Q: An isoleucine juts from one of the target's helices, and side chains from several binder strands gather around it. The protein is 4a-hydroxytetrahydrobiopterin dehydratase from Aspergillus.

Target sequence: MASTNAAQWSEGTDHAEADPLLNTLLQQGWQLNDDANAIRKYFRFNTYTKVMDYANCIAIKSKRANHHSELTLKARSVTVLWTTHVPKGLSMKDLRMAEFCEMAAKEMVLAVEGGQEEECGPCGG

Starting minibinder, 66 residues: MREEIRTYILRHDGETLTMTVLDIYDDNDEIIKSYVAATIKDEKGNIKPYAAITTYENGEVKIRYQ

The two are predicted to dock like this:
């Protein structure tokens, strides 16, 4: 039963467009729930600073897209769940937001930290 | 007093979200204040402030969109 693209799509979803995007997300570690109408992924971060940066980033994008996730925050992790309630199912918005979540996680890992803490660490402080 | 700035640039769906975080720490390395500012560059290339989140030492949070 695992690994099938038997998603319960929200009504009106273009399956030809959605299927390849969902397949990519599944390969990236997203998982369909039992009802196949939501996708979820656990993201691990090395610091709580990155957890909060990630959460704020996702929240801001969600507000912009007028599409909202479930976020579960812990000291070193964020779990993200996307689903569409009306029409009920998995939608293109869910997939595009999950794609954004992947990009944001990569950016949080690659971002340069601290304006004052370059390669030469703090000598006086 | 120490400041830390982090900037994230995310291009998605024809838009660019730029989120900048400024954390301000006291001499004991405890956070005093945090600012998050985000701008959106839309599909037409117009850049506008979109969100601001301020977190204070006492835990109060102020949020503004658009």

How do they meet?

A: The binder lays a sheet across the target's helices, covering that isoleucine, I60, and a nonpolar patch around F100. Charged target residues, including D53, R64 and E99, lie alongside. All structures and outcomes here come from computation, not experiment. Each trial changes binder residues in the template, the best design so far.

Q: What does L10Q+R11H do on the first strand?

A: The modelled interface deteriorates. L10 lies against target C57, F100, M103, A104 and E107. Glutamine hydrogen-bonds to E107 but gives up C57 and M103, while position 11 only grazes M103 either way. The likely cost is a polar group on a greasy patch.

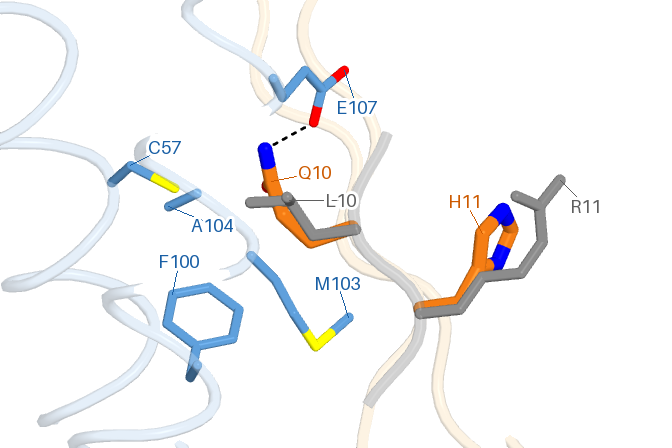
L10Q+R11H near target C57, F100, M103, A104 and E107, with old side chains gray, new ones orange and target residues blue. Here and below, any dashes link polar atoms that lie close in one sampled model; the text goes by what most predictions agree on, which may be fewer bonds.

Q: And D13L+L17K?

A: Predicted affinity falls sharply, and no reliable pose emerges. In the template, loop residue D13 brushes target R96, and L17 on the second strand rests on target I60. Burying a lysine's charge there may be the problem.

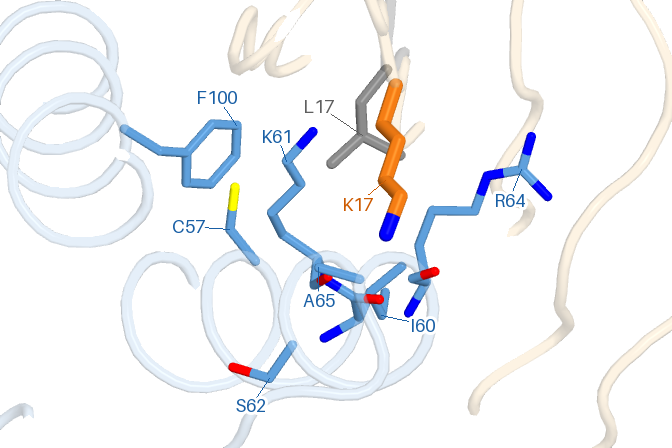
L17K, laid onto the template's pose, near target C57, I60, K61, R64 and F100.

Q: How about D13L+Y50W?

A: The predicted effect is positive. L13 settles against target R96, probably using the arginine's nonpolar stem. On the fourth strand, tryptophan moves position 50's hydrogen bond from the backbone of target R64 to that of I60, and lies against K63 and R64. Either change could be responsible, and both enter the template. Leucine's acceptance here also points to L17K as the previous trial's liability.

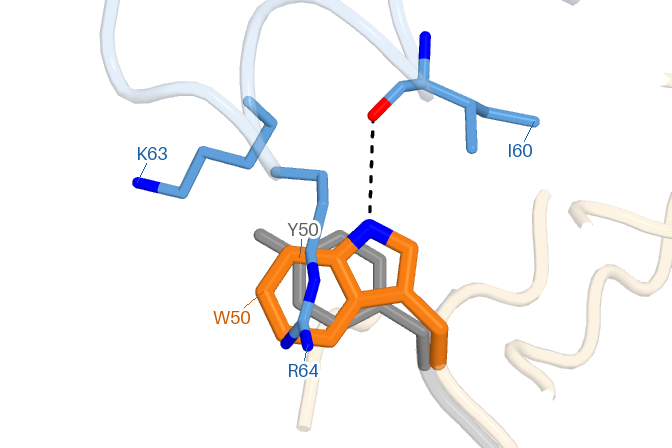
Y50W with target I60, K63 and R64.

Q: What comes of H12F+T54V?

A: The modelled interface deteriorates badly. H12, on the first strand, hydrogen-bonds to target E99 and the backbone of R96. Phenylalanine still touches E99, F100 and M103 but can make neither bond. V54 just reaches target N56, and binder I9 and W50 lose their hydrogen bonds to the target.

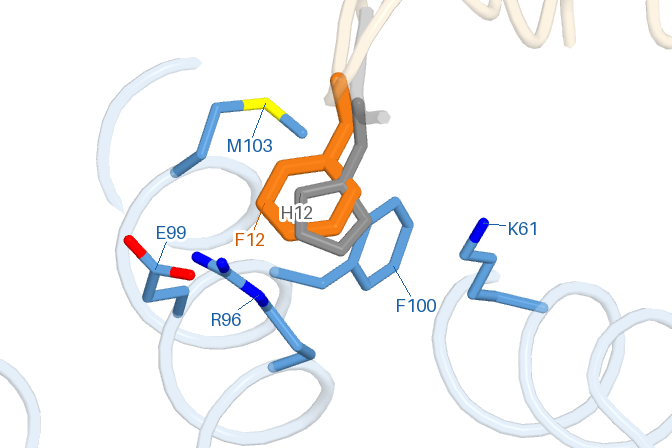
H12F with target K61, R96, E99, F100 and M103.

Q: And H12F+W50Y?

A: The pair is predicted to be strongly deleterious. Y50 regains its bond to the backbone of target R64, but F12 again lacks the histidine's hydrogen bonds, and binder I9 loses its backbone bond to target E107.

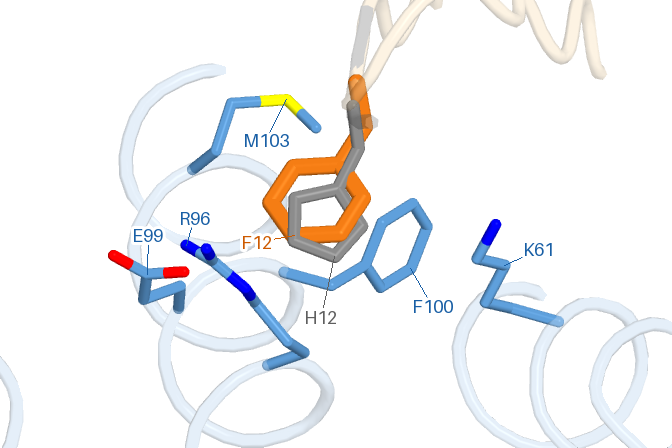
H12F among target K61, R96, E99, F100 and M103.

Q: What about H12F+L22E?

A: Predicted affinity falls. Position 22 has no stable contact with the target as either residue, while F12 keeps most of the packing without the bonds. All three H12F variants lose ground despite a new salt bridge from binder E15 to target K61, suggesting that the histidine's polar ring matters.

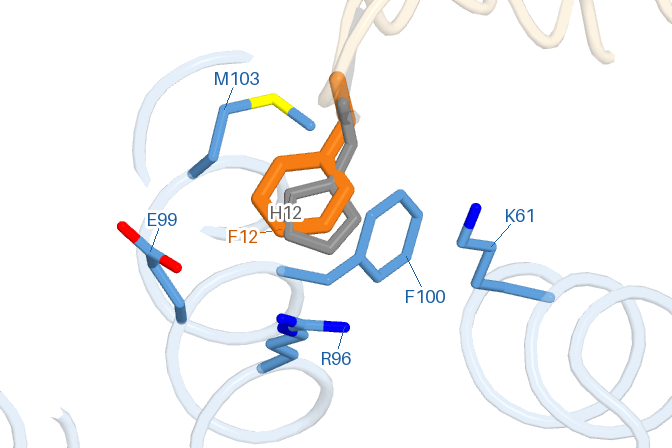
H12F beside target K61, R96, E99, F100 and M103.

Q: How does I5T+E15L fare?

A: The predicted effect is strongly negative, with no dependable pose. In the template, I5 bonds backbone to backbone with target G114, and E15 on the second strand forms a salt bridge with target R64. Threonine could keep a backbone bond, but leucine cannot pair with a charge, so E15L is the likelier cause.

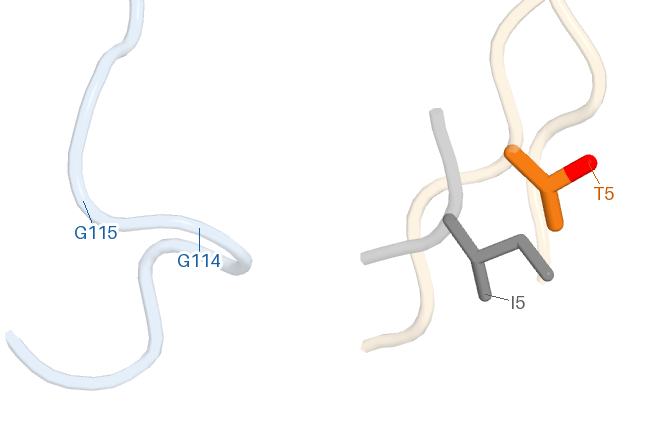
I5T with target G114 and G115.

Q: And R6L+I9Y, both on the first strand?

A: Predicted affinity drops steeply, and the binder cannot be placed with confidence. R6 lies against target T49 and forms a salt bridge with D53, which leucine cannot replace. I9 binds target E107 through its backbone, so tyrosine's effect is harder to read.

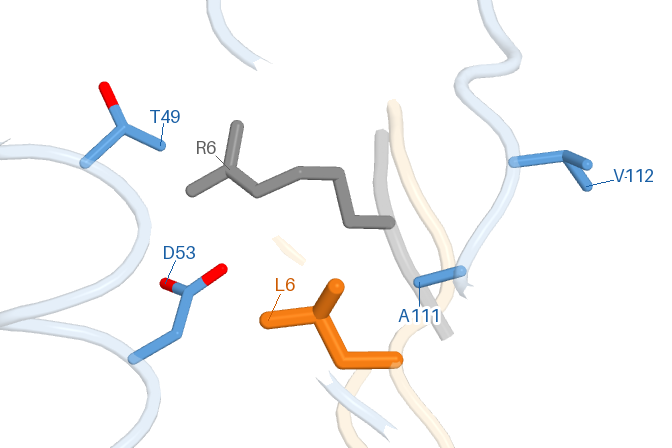
R6L, laid onto the template's pose, near target T49, D53, A111 and V112.

Q: What happens with W50Y+T54V?

A: The modelled interface improves, and the pose shifts. Y50 lies against target I60, K63 and R64, and V54 lightly touches M52 and N56, where threonine had no steady contact. Binder E15 gains target K61, L17 gains C57, and Y56 gains Y48. Binder A51 and I53 leave target I60, and I9 loses its bond to E107.

The benefit may come from reseating the sheet, though neither change is isolated. Both join L13 in the template. Each fared poorly alongside H12F, which adds to the suspicion of that phenylalanine.

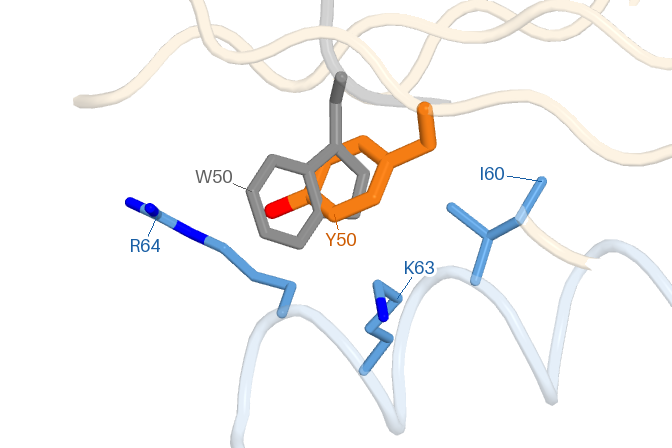
W50Y with target I60, K63 and R64.

Q: What does R11K+A38R do?

A: It is predicted to be highly deleterious. Position 11 still only skims target M103. Position 38, on the third strand, still touches target I60, but now with a long, charged side chain. Binder L17 moves from target C57 to I60, Y50 loses R64, and Y65 loses A59, so arginine may be crowding its neighbours.

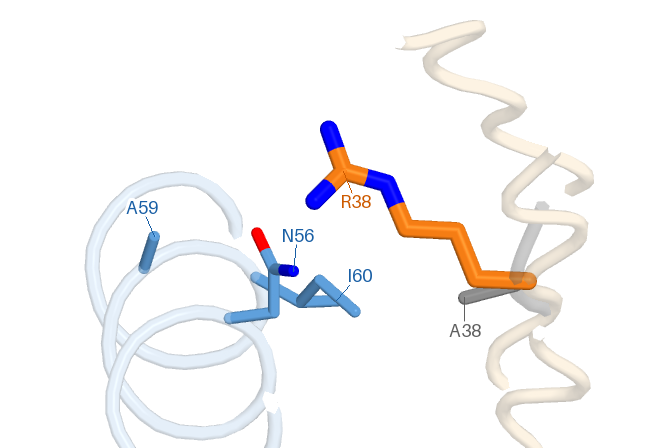
A38R with target N56, A59 and I60.

Q: And L17I+A38V?

A: The predicted effect is negative. L17 spans target C57, K61 and F100, whereas isoleucine retains only F100. V38 stays on target I60, but binder M19 comes off it, and L10 and L13 also lose contacts. Branching close to the backbone may fit poorly at either position.

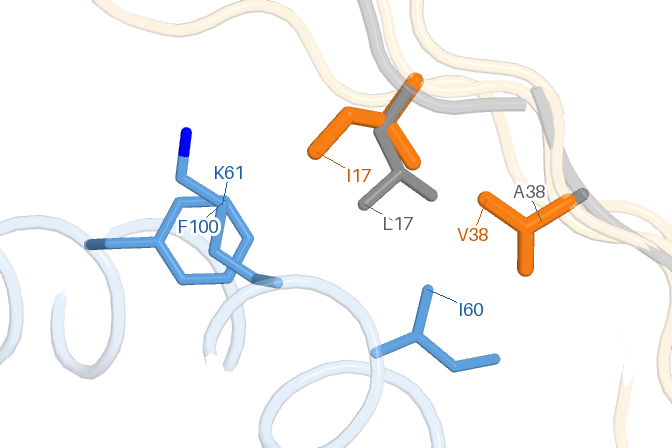
L17I+A38V, with the old binder laid onto the new pose, near target I60, K61 and F100.

Q: How about Y8Q+V54A?

A: Predicted affinity falls a long way, leaving no trustworthy pose. Y8, on the first strand, hydrogen-bonds to target D53 and lies against M108. Glutamine could offer a bond but lacks the ring's broad surface, and alanine probably withdraws from target M52 and N56.

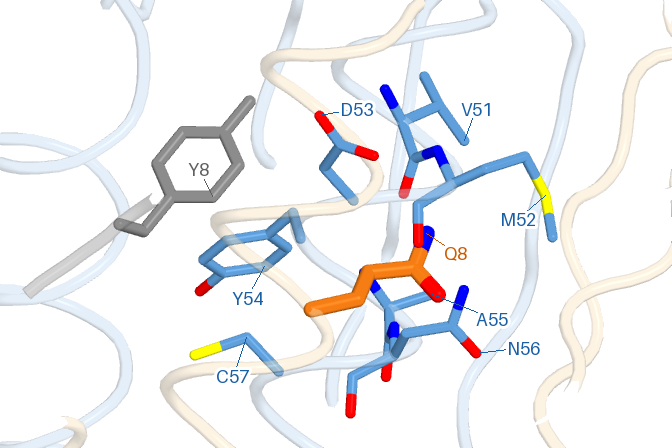
Y8Q, laid onto the template's pose, beside target residues V51 through C57.

Q: And Y8M+K48E?

A: The modelled interface deteriorates. Methionine packs against target D53, C57 and M108 but cannot replace the hydroxyl's bond to D53. Binder E48 gains a salt bridge with target R64, evidently not enough to compensate. Both replacements of Y8 are consistent with a need for ring and hydroxyl together.

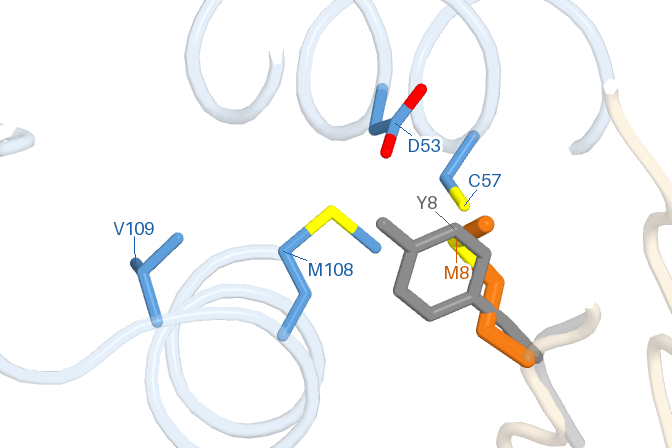
Y8M with target D53, C57, M108 and V109.

Q: What follows from D23Q+V61I?

A: Predicted affinity falls. Q23 gains a hydrogen bond to target T49, and I61 on the fifth strand sits more fully against target Y48 and M52. However, binder M19 loses target I60, and binder K48 approaches the like charge of target R64. Gains at the edge may disturb the centre, but the contacts do not settle it.

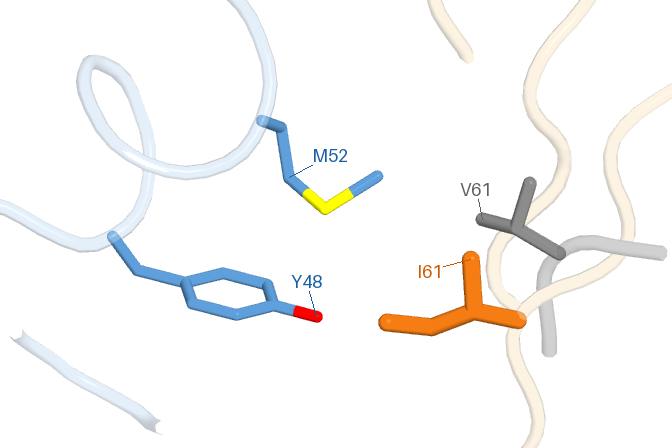
V61I with target Y48 and M52.

Q: What about L10K+Y25R?

A: The predicted effect is severely negative, and no convincing pose is found. Y25 only brushes target T49, whereas L10 covers target F100, M103, A104 and E107. As with glutamine, a polar replacement probably suits that largely nonpolar patch poorly.

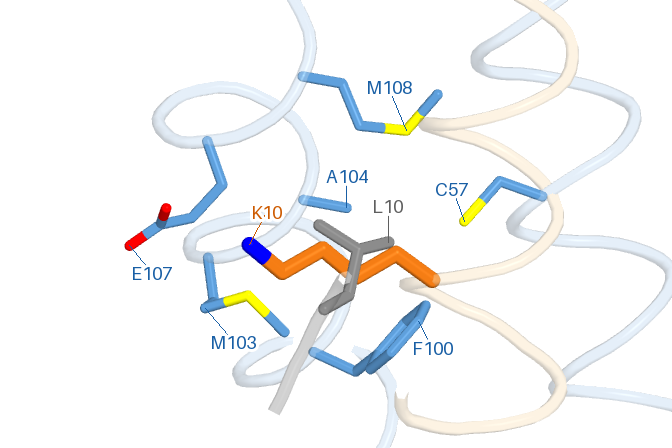
L10K, laid onto the template's pose, near target C57, F100, M103, A104, E107 and M108.

Q: And L13F+D42T?

A: The modelled interface deteriorates greatly, with no reliable placement. L13 rests on target R96, and D42 is just within reach of target R64. A rigid ring may not fit the loop, or the lost negative charge may matter, but these modest contacts do not explain so large a drop.

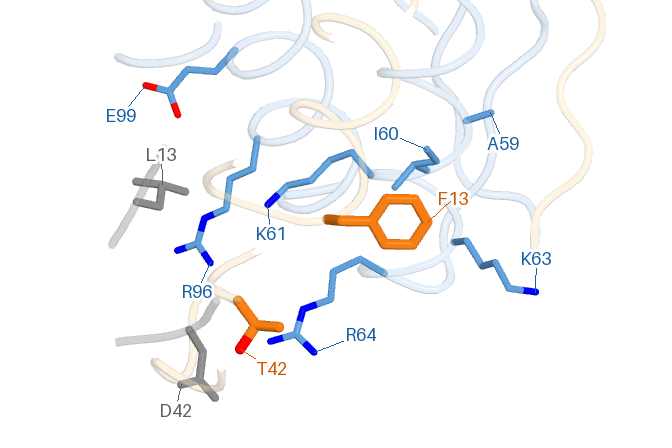
L13F+D42T, laid onto the template's pose, near target I60, K61, K63, R64, R96 and E99.

Q: How does E15A+L17Y fare?

A: It is predicted to be very deleterious, and the pose becomes uncertain. Alanine cannot keep E15's salt bridges to target K61 and R64. Tyrosine may also be too bulky for L17's place among target C57, K61 and F100.

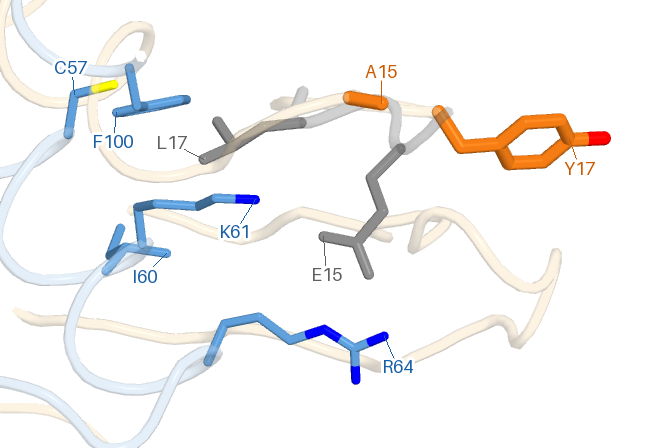
E15A+L17Y, laid onto the template's pose, near target C57, I60, K61, R64 and F100.

Q: Which design comes out best overall?

A: The template carrying D13L+T54V, with position 50 back to tyrosine. Its predicted affinity is far above the start's, and its interface is modelled with confidence.

Final sequence: MREEIRTYILRHLGETLTMTVLDIYDDNDEIIKSYVAATIKDEKGNIKPYAAIVTYENGEVKIRYQ

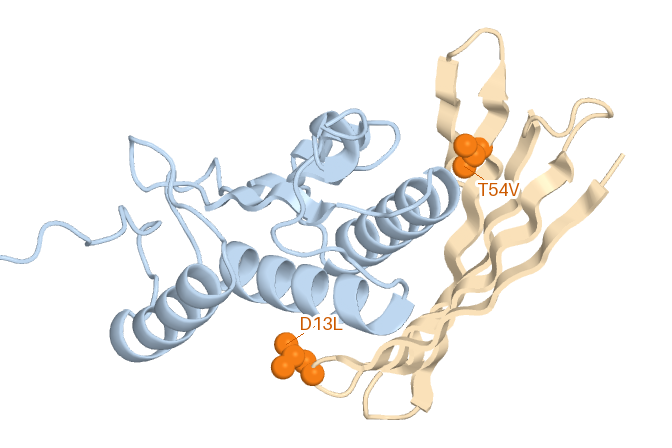
The whole final complex, with the target pale blue, the binder pale orange and side chains that differ from the start as orange spheres.

Q: What does this target want from a binder?

A: The predictions favor a close-fitting nonpolar centre: leucines at binder positions 10 and 17 around target F100, and M19, a small A38 and Y50 around target I60. Around that, they favor matched polar partners: binder R6 and Y8 for target D53, H12 for E99, and E15 for K61 and R64. L13 against target R96 and V54 near M52 and N56 belong to the best combination, though their individual worth is unresolved, as every trial pairs two changes.

The predictions argue against polar or charged side chains at binder positions 10 and 17, added bulk at 17 or 38, and removing the hydrogen bonds and salt bridges at 6, 8, 12 and 15. Extra contacts at the rim are not expected to make up for disturbing these positions.